# A minibinder against a Neptunomonas ribosomal protein acetyltransferase

The surface covered by the binder consists of several β-strands and neighbouring loops of the [ribosomal protein bS18]-alanine N-acetyltransferase from Neptunomonas. It mixes acidic side chains with tyrosines and exposed aliphatic residues. The binder, a helical protein of 71 residues, lays its first helix across this surface. All structures and outcomes described here come from computation, and none has been measured.

Target sequence: MNRYCVAALAASDIPAIGVLETCCLPHEAWSESQLLAHLQHPDTLNMGVYDQDRLIAFAISRVVLDEVELYQIATHPAYAGQGVASQLLSSLVTRWRSQHCTVALLEVNASNVAALRLYAKIGFVENGRRRGYYQTEAGKQDAVLMQLSI

Starting binder sequence: SRREEERESLIRRAHRLRRWMERIMRFARNFYGDDGDEEEFWRNYGPYDDDYDDYQDLKEQLRAVEEQLAQ

Co-folded model of the target and the binder:
Amino acid sequence: MNRYCVAALAASDIPAIGVLETCCLPHEAWSESQLLAHLQHPDTLNMGVYDQDRLIAFAISRVVLDEVELYQIATHPAYAGQGVASQLLSSLVTRWRSQHCTVALLEVNASNVAALRLYAKIGFVENGRRRGYYQTEAGKQDAVLMQLSI
Amino acid sequence: SRREEERESLIRRAHRLRRWMERIMRFARNFYGDDGDEEEFWRNYGPYDDDYDDYQDLKEQLRAVEEQLAQ
């Protein structure tokens, strides 16, 4: 029985997205006005996973021509290890294909082993790196650039 | 056509330059705790931030691509 619902994000989700960003993506948080502008833009594909009315994971992406970039994906730590992020990302890939995207791109901190494993399981492959792309309290860290053929 | 492919390549490049600049600016704002205007932000923190030169280089590259697209 599917306990969680996967559905498109709405503007009413913005406060919950902000909470997830702060706890999971502390150096990449967007303002509420930036999130609103993104969700309202026609060339975006944005999905969440809900436990009843509670947003427990989200992903936002942007289509440019036939390419899509995954901007953020986060899962509430209390729901880790349940395949939520994998289900969300797989659902998103299906949506990207239906919108005639031919390639998906993302950038991930090289130290984020969990995300790297998730992306590899979905079929993303590394296609580059950017040195010092992320600034953190521990200093600069590299980005791994990954690509999925859709 | 080759001309259409070249224009699409420029569009993709402009998008990636903007994304990289946005990430630098977002990280810097979070690091210094300052959401101020971009011009004033770099005036205040640029002399002390290792990413300032990279940000300005990306900005110049973006300007060049945008000029090509406007033609």
């Amino acid at each position: 029985m599917n306990r969680y619902c996967v559905a498109a994000l709405a503007a009413s989700d913005i406060p919950a997205i902000g909470v997830l960003e702060t706890c999971c993506l502390p150096h990449e948080a967007w303002s509420e006005s930036q999130l609103l502008a993104h969700l309202q833009h026609p060339d975006t594909l944005n999905m969440g996973v809900y436990d009843q009315d509670r947003l427990i994971a989200f992903a936002i992406s942007r289509v440019v021509l036939d390419e899509v970039e995954l901007y953020q994906i986060a899962t509430h730590p209390a729901y880790a290890g349940q395949g939520v992020a994998s289900q969300l990302l797989s659902s998103l890939v299906t949506r990207w294909r239906s919108q005639h995207c031919t390639v998906a791109l993302l950038e991930v901190n090289a130290s984020n082993v969990a995300a790297l494993r998730l992306y590899a399981k979905i079929g993303f492959v590394e296609n580059g790196r950017r040195r010092g792309y992320y600034q953190t309290e521990a200093g600069k860290q590299d980005a791994v650039l990954m690509q999925l053929s859709i | 056509s080759r001309r259409e492919e070249e224009r699409e390549s420029l569009i993709r490049r402009a998008h990636r330059l903007r994304r990289w600049m946005e990430r630098i600016m977002r990280f810097a704002r979070n690091f210094y705790g300052d959401d101020g205007d971009e011009e004033e932000f770099w005036r205040n923190y640029g002399p002390y931030d290792d990413d300032y030169d990279d940000y300005q280089d990306l900005k110049e590259q973006l300007r060049a691509v945008e000029e090509q697209l406007a033609q």

Each variant is made from, and compared with, the best design so far, called the reference. Substitutions are always in the binder and lie in its first helix unless stated otherwise.

## 1. R23->D + N30->S

R23->D + N30->S is predicted to bind worse than the starting design. In that design, R23 forms salt bridges with target E28 and E107 and both hydrogen-bonds to and rests against target Y133, while N30 hydrogen-bonds to the backbone of target H27. The variant cannot be placed reliably on the target. An aspartate facing two glutamates would plausibly be repelled, but the shorter serine may also contribute.

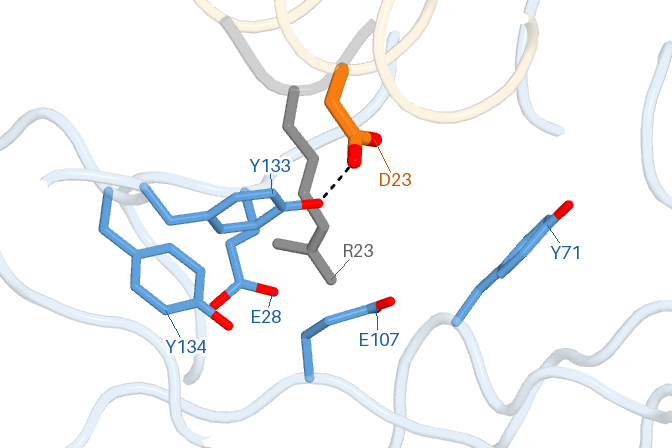
R23->D near target E28, E107 and Y133, with the old side chain gray, the new one orange and target residues blue. These views use one predicted model apiece and draw its polar contacts as dashes; the discussion ignores those that don't recur across predictions.

## 2. H15->Y + D51->E

With H15->Y + D51->E, predicted affinity is essentially unchanged. Y15 retains the histidine's contact with target V64 and hydrogen bond to E69, and adds contact with target R62 and a hydrogen bond to Y71. In the third helix, E51 loses the salt bridge that D51 makes with target K140. Binder F31 gains contact with target Q135, whereas binder R26 and F27 lose contacts along target H27 to A29. These gains and losses may cancel, and the starting design remains the reference.

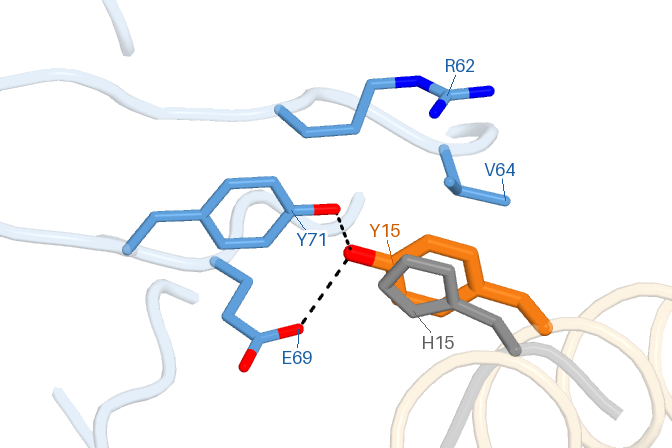
H15->Y beside target R62, V64, E69 and Y71.

## 3. E8->Q + I11->G

The variant E8->Q + I11->G ranks worse. Both original side chains lie against L65 in a target loop, and without them the binding mode is uncertain. Glycine removes a hydrophobic side chain and tends to destabilize helices, making it the likelier cause, although the pair does not separate the two effects.

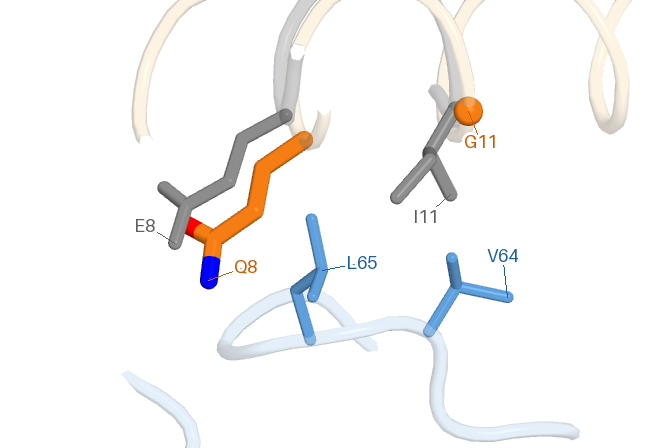
E8->Q + I11->G near target V64 and L65, with the variant laid onto the earlier design's pose.

## 4. W20->A + R23->F

Predicted affinity decreases with W20->A + R23->F. In the reference, W20 lies against target R130 and Y133, and R23 also engages Y133. Alanine gives up the broad ring surface, and phenylalanine can form neither the arginine's hydrogen bond nor its salt bridges. No dependable complex emerges, perhaps because both contacts with this tyrosine are disturbed at once.

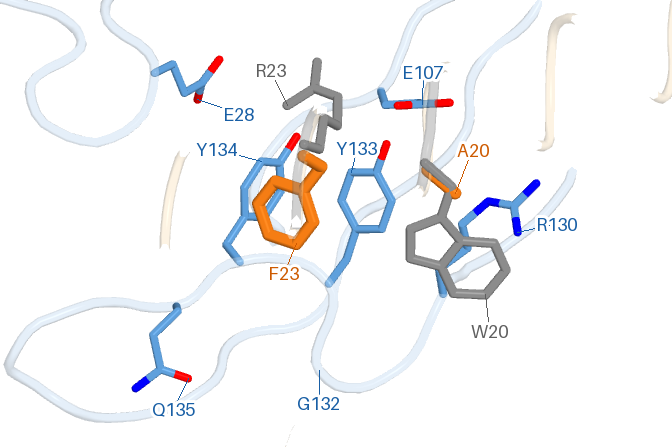
W20->A + R23->F near target E28, E107, R130 and Y133, with the variant superposed on the earlier design's pose.

## 5. E8->K + F31->Y

E8->K + F31->Y is predicted to bind better and becomes the reference. K8 lies against target L65 as the glutamate does, and neither residue at binder position 31 makes a persistent target contact. Elsewhere, binder H15 gains a hydrogen bond to target Y71 and binder R19 a salt bridge with target E107, while binder N30 loses its bond to the target backbone. Removing a negative charge near target D66 and E67 could help, but the substituted residues' own contacts do not explain the gain.

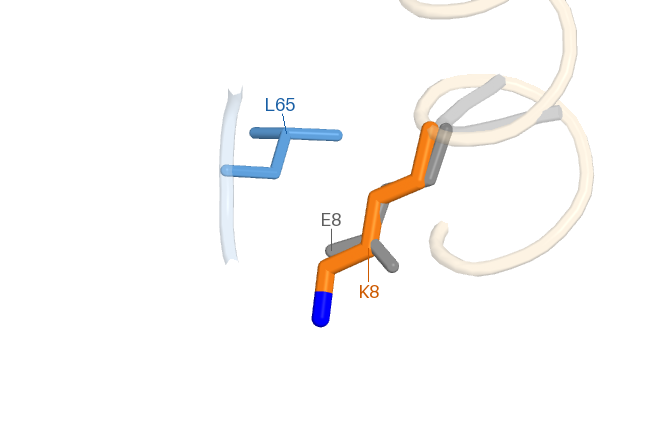
E8->K next to target L65.

## 6. R19->Y + R23->Y

The double substitution R19->Y + R23->Y ranks worse than the new reference. There, R19 pairs with target E69 and E107 and lies against Y71, while R23 hydrogen-bonds to target Y133 and contacts both Y133 and Y134. The variant has no well-defined position on the target. Two neutral, bulky rings probably suit this acidic region poorly, though their separate effects are unknown.

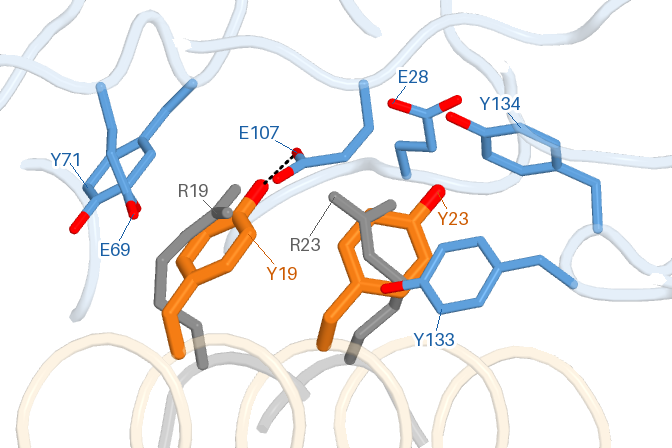
R19->Y + R23->Y among target E28, E69, Y71, E107, Y133 and Y134.

## 7. W20->H

W20->H leaves predicted affinity about the same. Histidine preserves the tryptophan's contacts with target R130 and Y133, suggesting that a smaller aromatic ring is adequate here. Binder N30 recovers its hydrogen bond to the backbone of target H27, but the links from binder H15 to target Y71 and from binder R19 to target E107 disappear. W20 is retained.

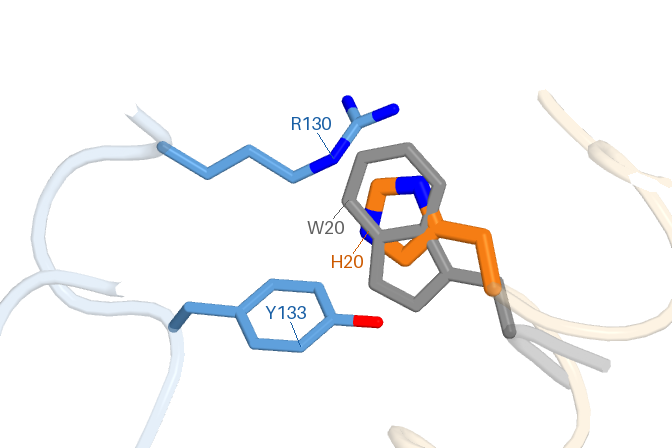
W20->H against target R130 and Y133.

## 8. H15->I

H15->I causes a large decrease in predicted affinity. The histidine sits against target R62 and V64 and hydrogen-bonds to E69 and Y71, whereas the isoleucine variant has no reliable binding mode. Isoleucine offers hydrophobic surface but cannot make side-chain hydrogen bonds. Together with the tolerance of tyrosine in variant 2, this suggests that the site favors a flat ring bearing a polar group.

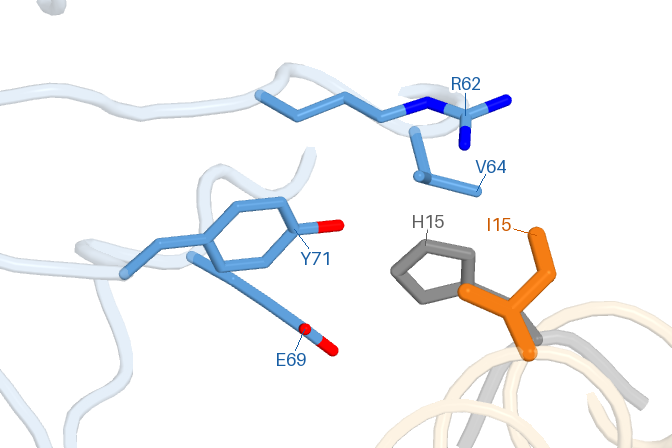
H15->I surrounded by target R62, V64, E69 and Y71.

## 9. R23->N + F27->N

R23->N + F27->N ranks about level with the reference, which is kept. N23 maintains the hydrogen bond and contact with target Y133 but no longer reaches Y134. N27 still touches target Q135 and adds hydrogen bonds to the target backbone at H27 and Q135. Binder R19, N30 and Y31 also gain contacts, with target E69, H27 and Q135 respectively. The added interactions bring no net benefit, possibly because polar groups must shed water to form them.

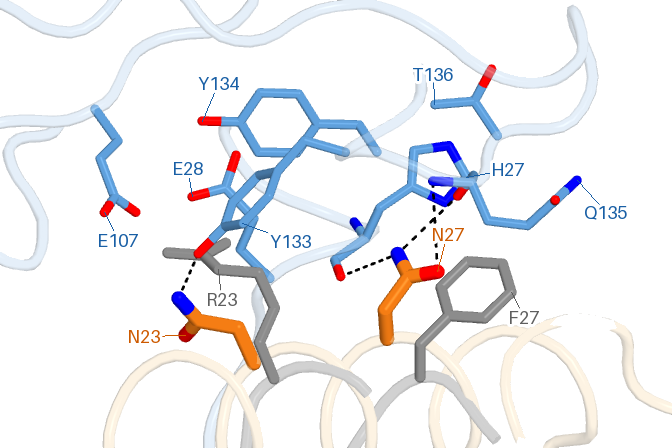
R23->N + F27->N near target H27, Y133, Y134 and Q135.

## 10. K8->L + F27->H

The combination K8->L + F27->H is predicted to bind worse. L8 keeps the contact with target L65, but the histidine only grazes target H27 and Q135, whereas the phenylalanine rests against Q135. Binder R12 also loses contact with target L65, and binder H15 its hydrogen bond to target Y71. The interface appears looser at both ends of the helix, and neither substitution can be singled out.

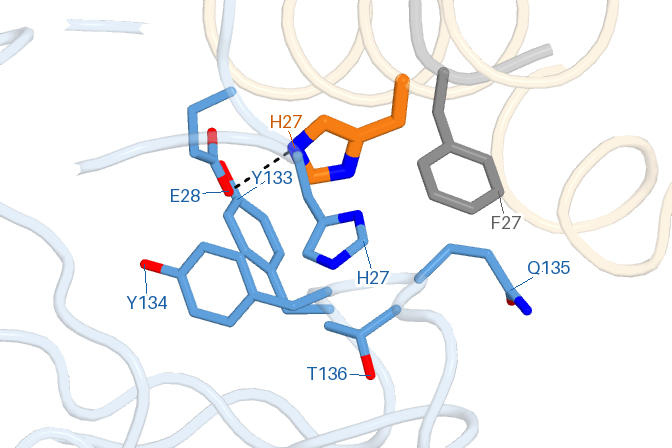
F27->H near target H27, Y134 and Q135.

## 11. R12->W + R23->K

R12->W + R23->K ranks far worse. In the reference, R12 forms salt bridges with target D66 and E67 and lies along L65 and E67. Tryptophan removes that positive charge, while lysine at binder position 23 keeps the charge but changes the group presented to target Y133. The variant's placement is uncertain. The lost salt bridges are a plausible cause, although lysine may share responsibility.

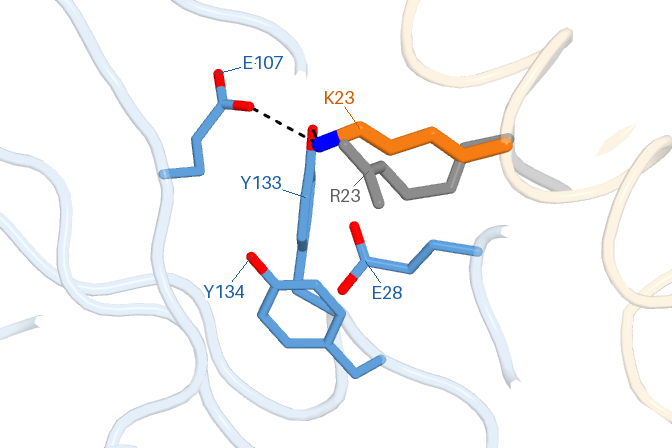
R23->K near target E28, E107, Y133 and Y134.

## 12. R23->N

With R23->N alone, predicted affinity increases greatly, and this variant becomes the reference. Asparagine keeps the hydrogen bond and contact with target Y133 while giving up Y134. Its neighbours gain interactions: binder R19 hydrogen-bonds to the backbone of target L70, W20 hydrogen-bonds to target E107, and I24 meets target Y133. The bond from binder H15 to target E69 and the contact from binder F27 to target Q135 are lost.

A compact, neutral amide may let the helix settle more closely while still satisfying the tyrosine. Variant 9 differs from this one only by F27->N, so that substitution appears to cancel the benefit despite its extra hydrogen bonds.

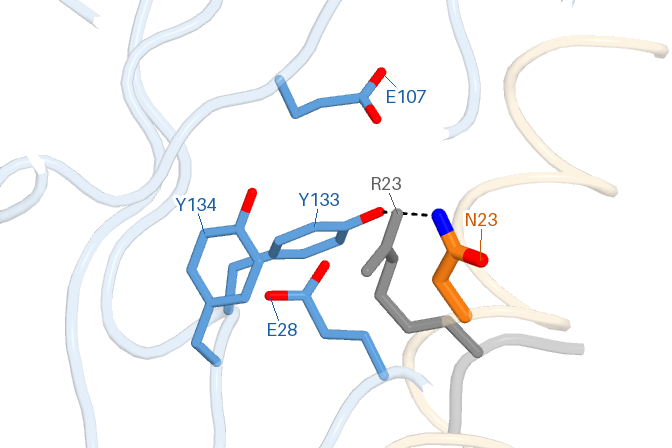
R23->N shown with target E28, E107, Y133 and Y134.

## 13. R12->K + R16->Q

Little changes in predicted affinity with R12->K + R16->Q, and the reference stands. K12 preserves the contacts with target L65 and E67 and the salt bridge with D66, but not the one with E67. Q16 gives up the salt bridge from R16 to target E67 and only brushes target E69 and L105. Binder R19 loses its bond to the backbone of target L70. Charge pairing with target E67 thus seems dispensable, at least while the D66 bridge remains.

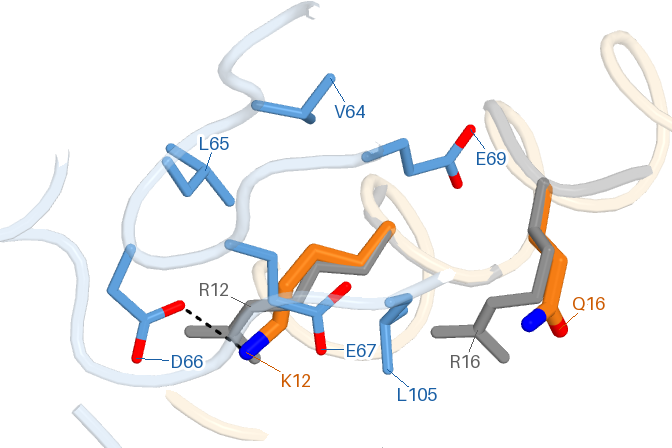
R12->K + R16->Q near target L65, D66, E67, E69 and L105.

## 14. R19->M + R26->P

R19->M + R26->P is predicted to bind far worse. R19 bridges target E69 and E107, lies against Y71 and bonds to the L70 backbone, while R26 rests on target A29 and W30. Methionine cannot reproduce those polar interactions, and proline is likely to distort the helix. Either could explain why no credible bound arrangement emerges.

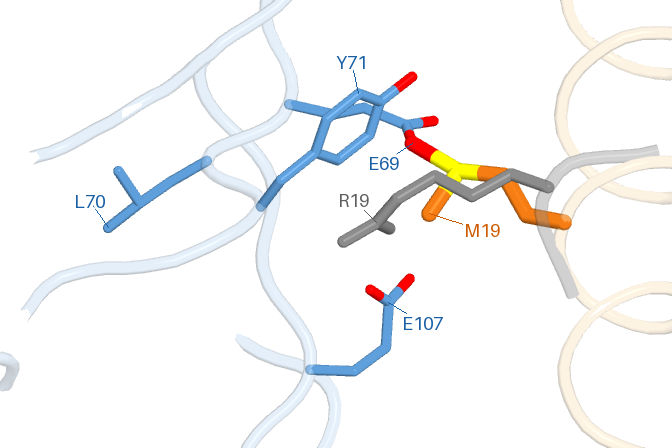
R19->M beside target E69, L70, Y71 and E107.

## 15. R12->M

The single substitution R12->M ranks far worse. The arginine lies along target L65 and E67 and pairs with D66 and E67, whereas the methionine variant cannot be positioned with confidence. Methionine is similarly long and flexible but uncharged. Since lysine is tolerated in variant 13 and tryptophan accompanies a large loss in variant 11, positive charge is probably what this position needs.

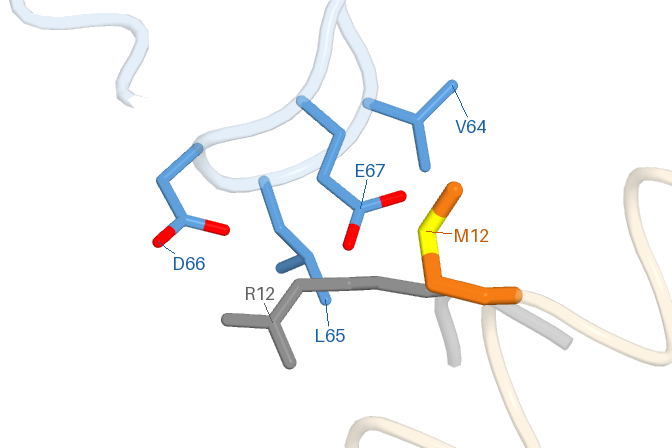
R12->M near target V64, L65, D66 and E67.

## 16. K8->M + D51->S

Predicted affinity increases with K8->M + D51->S, and both substitutions are carried forward. M8 keeps the contact with target L65, and in the third helix S51 replaces the salt bridge to target K140 with a hydrogen bond. Methionine may fit the leucine well, but hydrophobicity alone is an uncertain explanation, since the variant carrying L8 ranks worse. The gain cannot be assigned to either substitution.

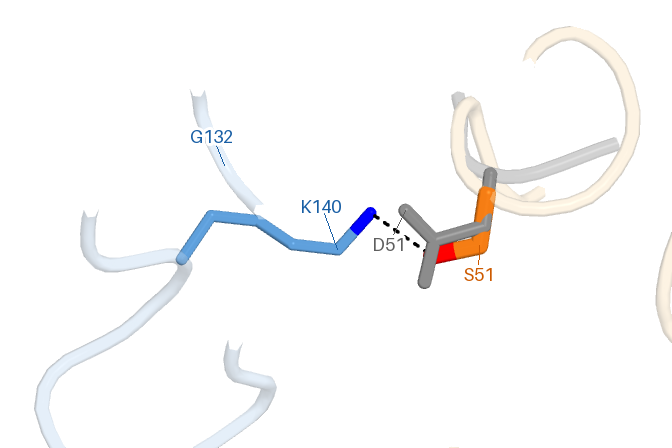
D51->S near target G132 and K140.

## The final design and what the target favors

Variant 16 is the best design overall. It differs from the start by E8->M + R23->N + F31->Y + D51->S, ranks far better, and has a confidently predicted interface.

Final binder sequence: SRREEERMSLIRRAHRLRRWMENIMRFARNYYGDDGDEEEFWRNYGPYDDSYDDYQDLKEQLRAVEEQLAQ

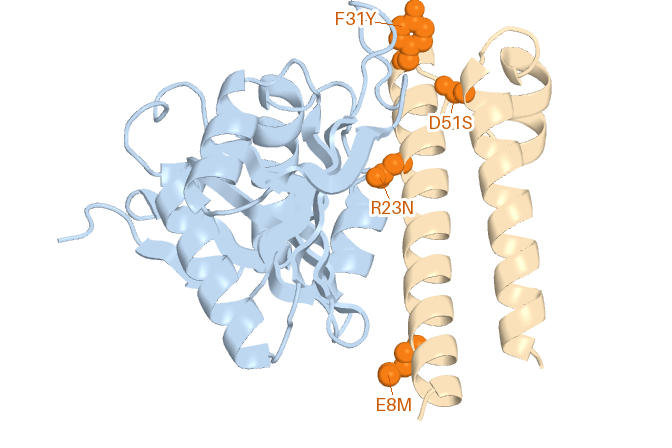
The whole final complex, with the target pale blue, the binder pale orange and the side chains that differ from the start as orange spheres.

The predictions favor one helix spanning the target's acidic strands and tyrosine-bearing loop. The clearest preferences in the binder are a positive charge at position 12 for target D66, a hydrogen-bonding ring at 15 for target V64 and Y71, and a small neutral amide at 23 for target Y133. Binder position 20 accepts tryptophan or histidine against target R130 and Y133, and phenylalanine is favored over asparagine at 27. Arginine at 19, bridging target E69 and E107, also appears important, although it is only ever replaced alongside another residue.

Around this core, binder M8 and I11 cover target L65, binder R26, N30 and Y31 meet the flanking loops, and binder D49 and S51 engage target K140. The predictions argue against an uncharged hydrophobic residue at binder position 12 or a branched aliphatic one at 15. Paired substitutions also caution against acidic or bulky aromatic residues at 23, and against glycine or proline within the binding helix.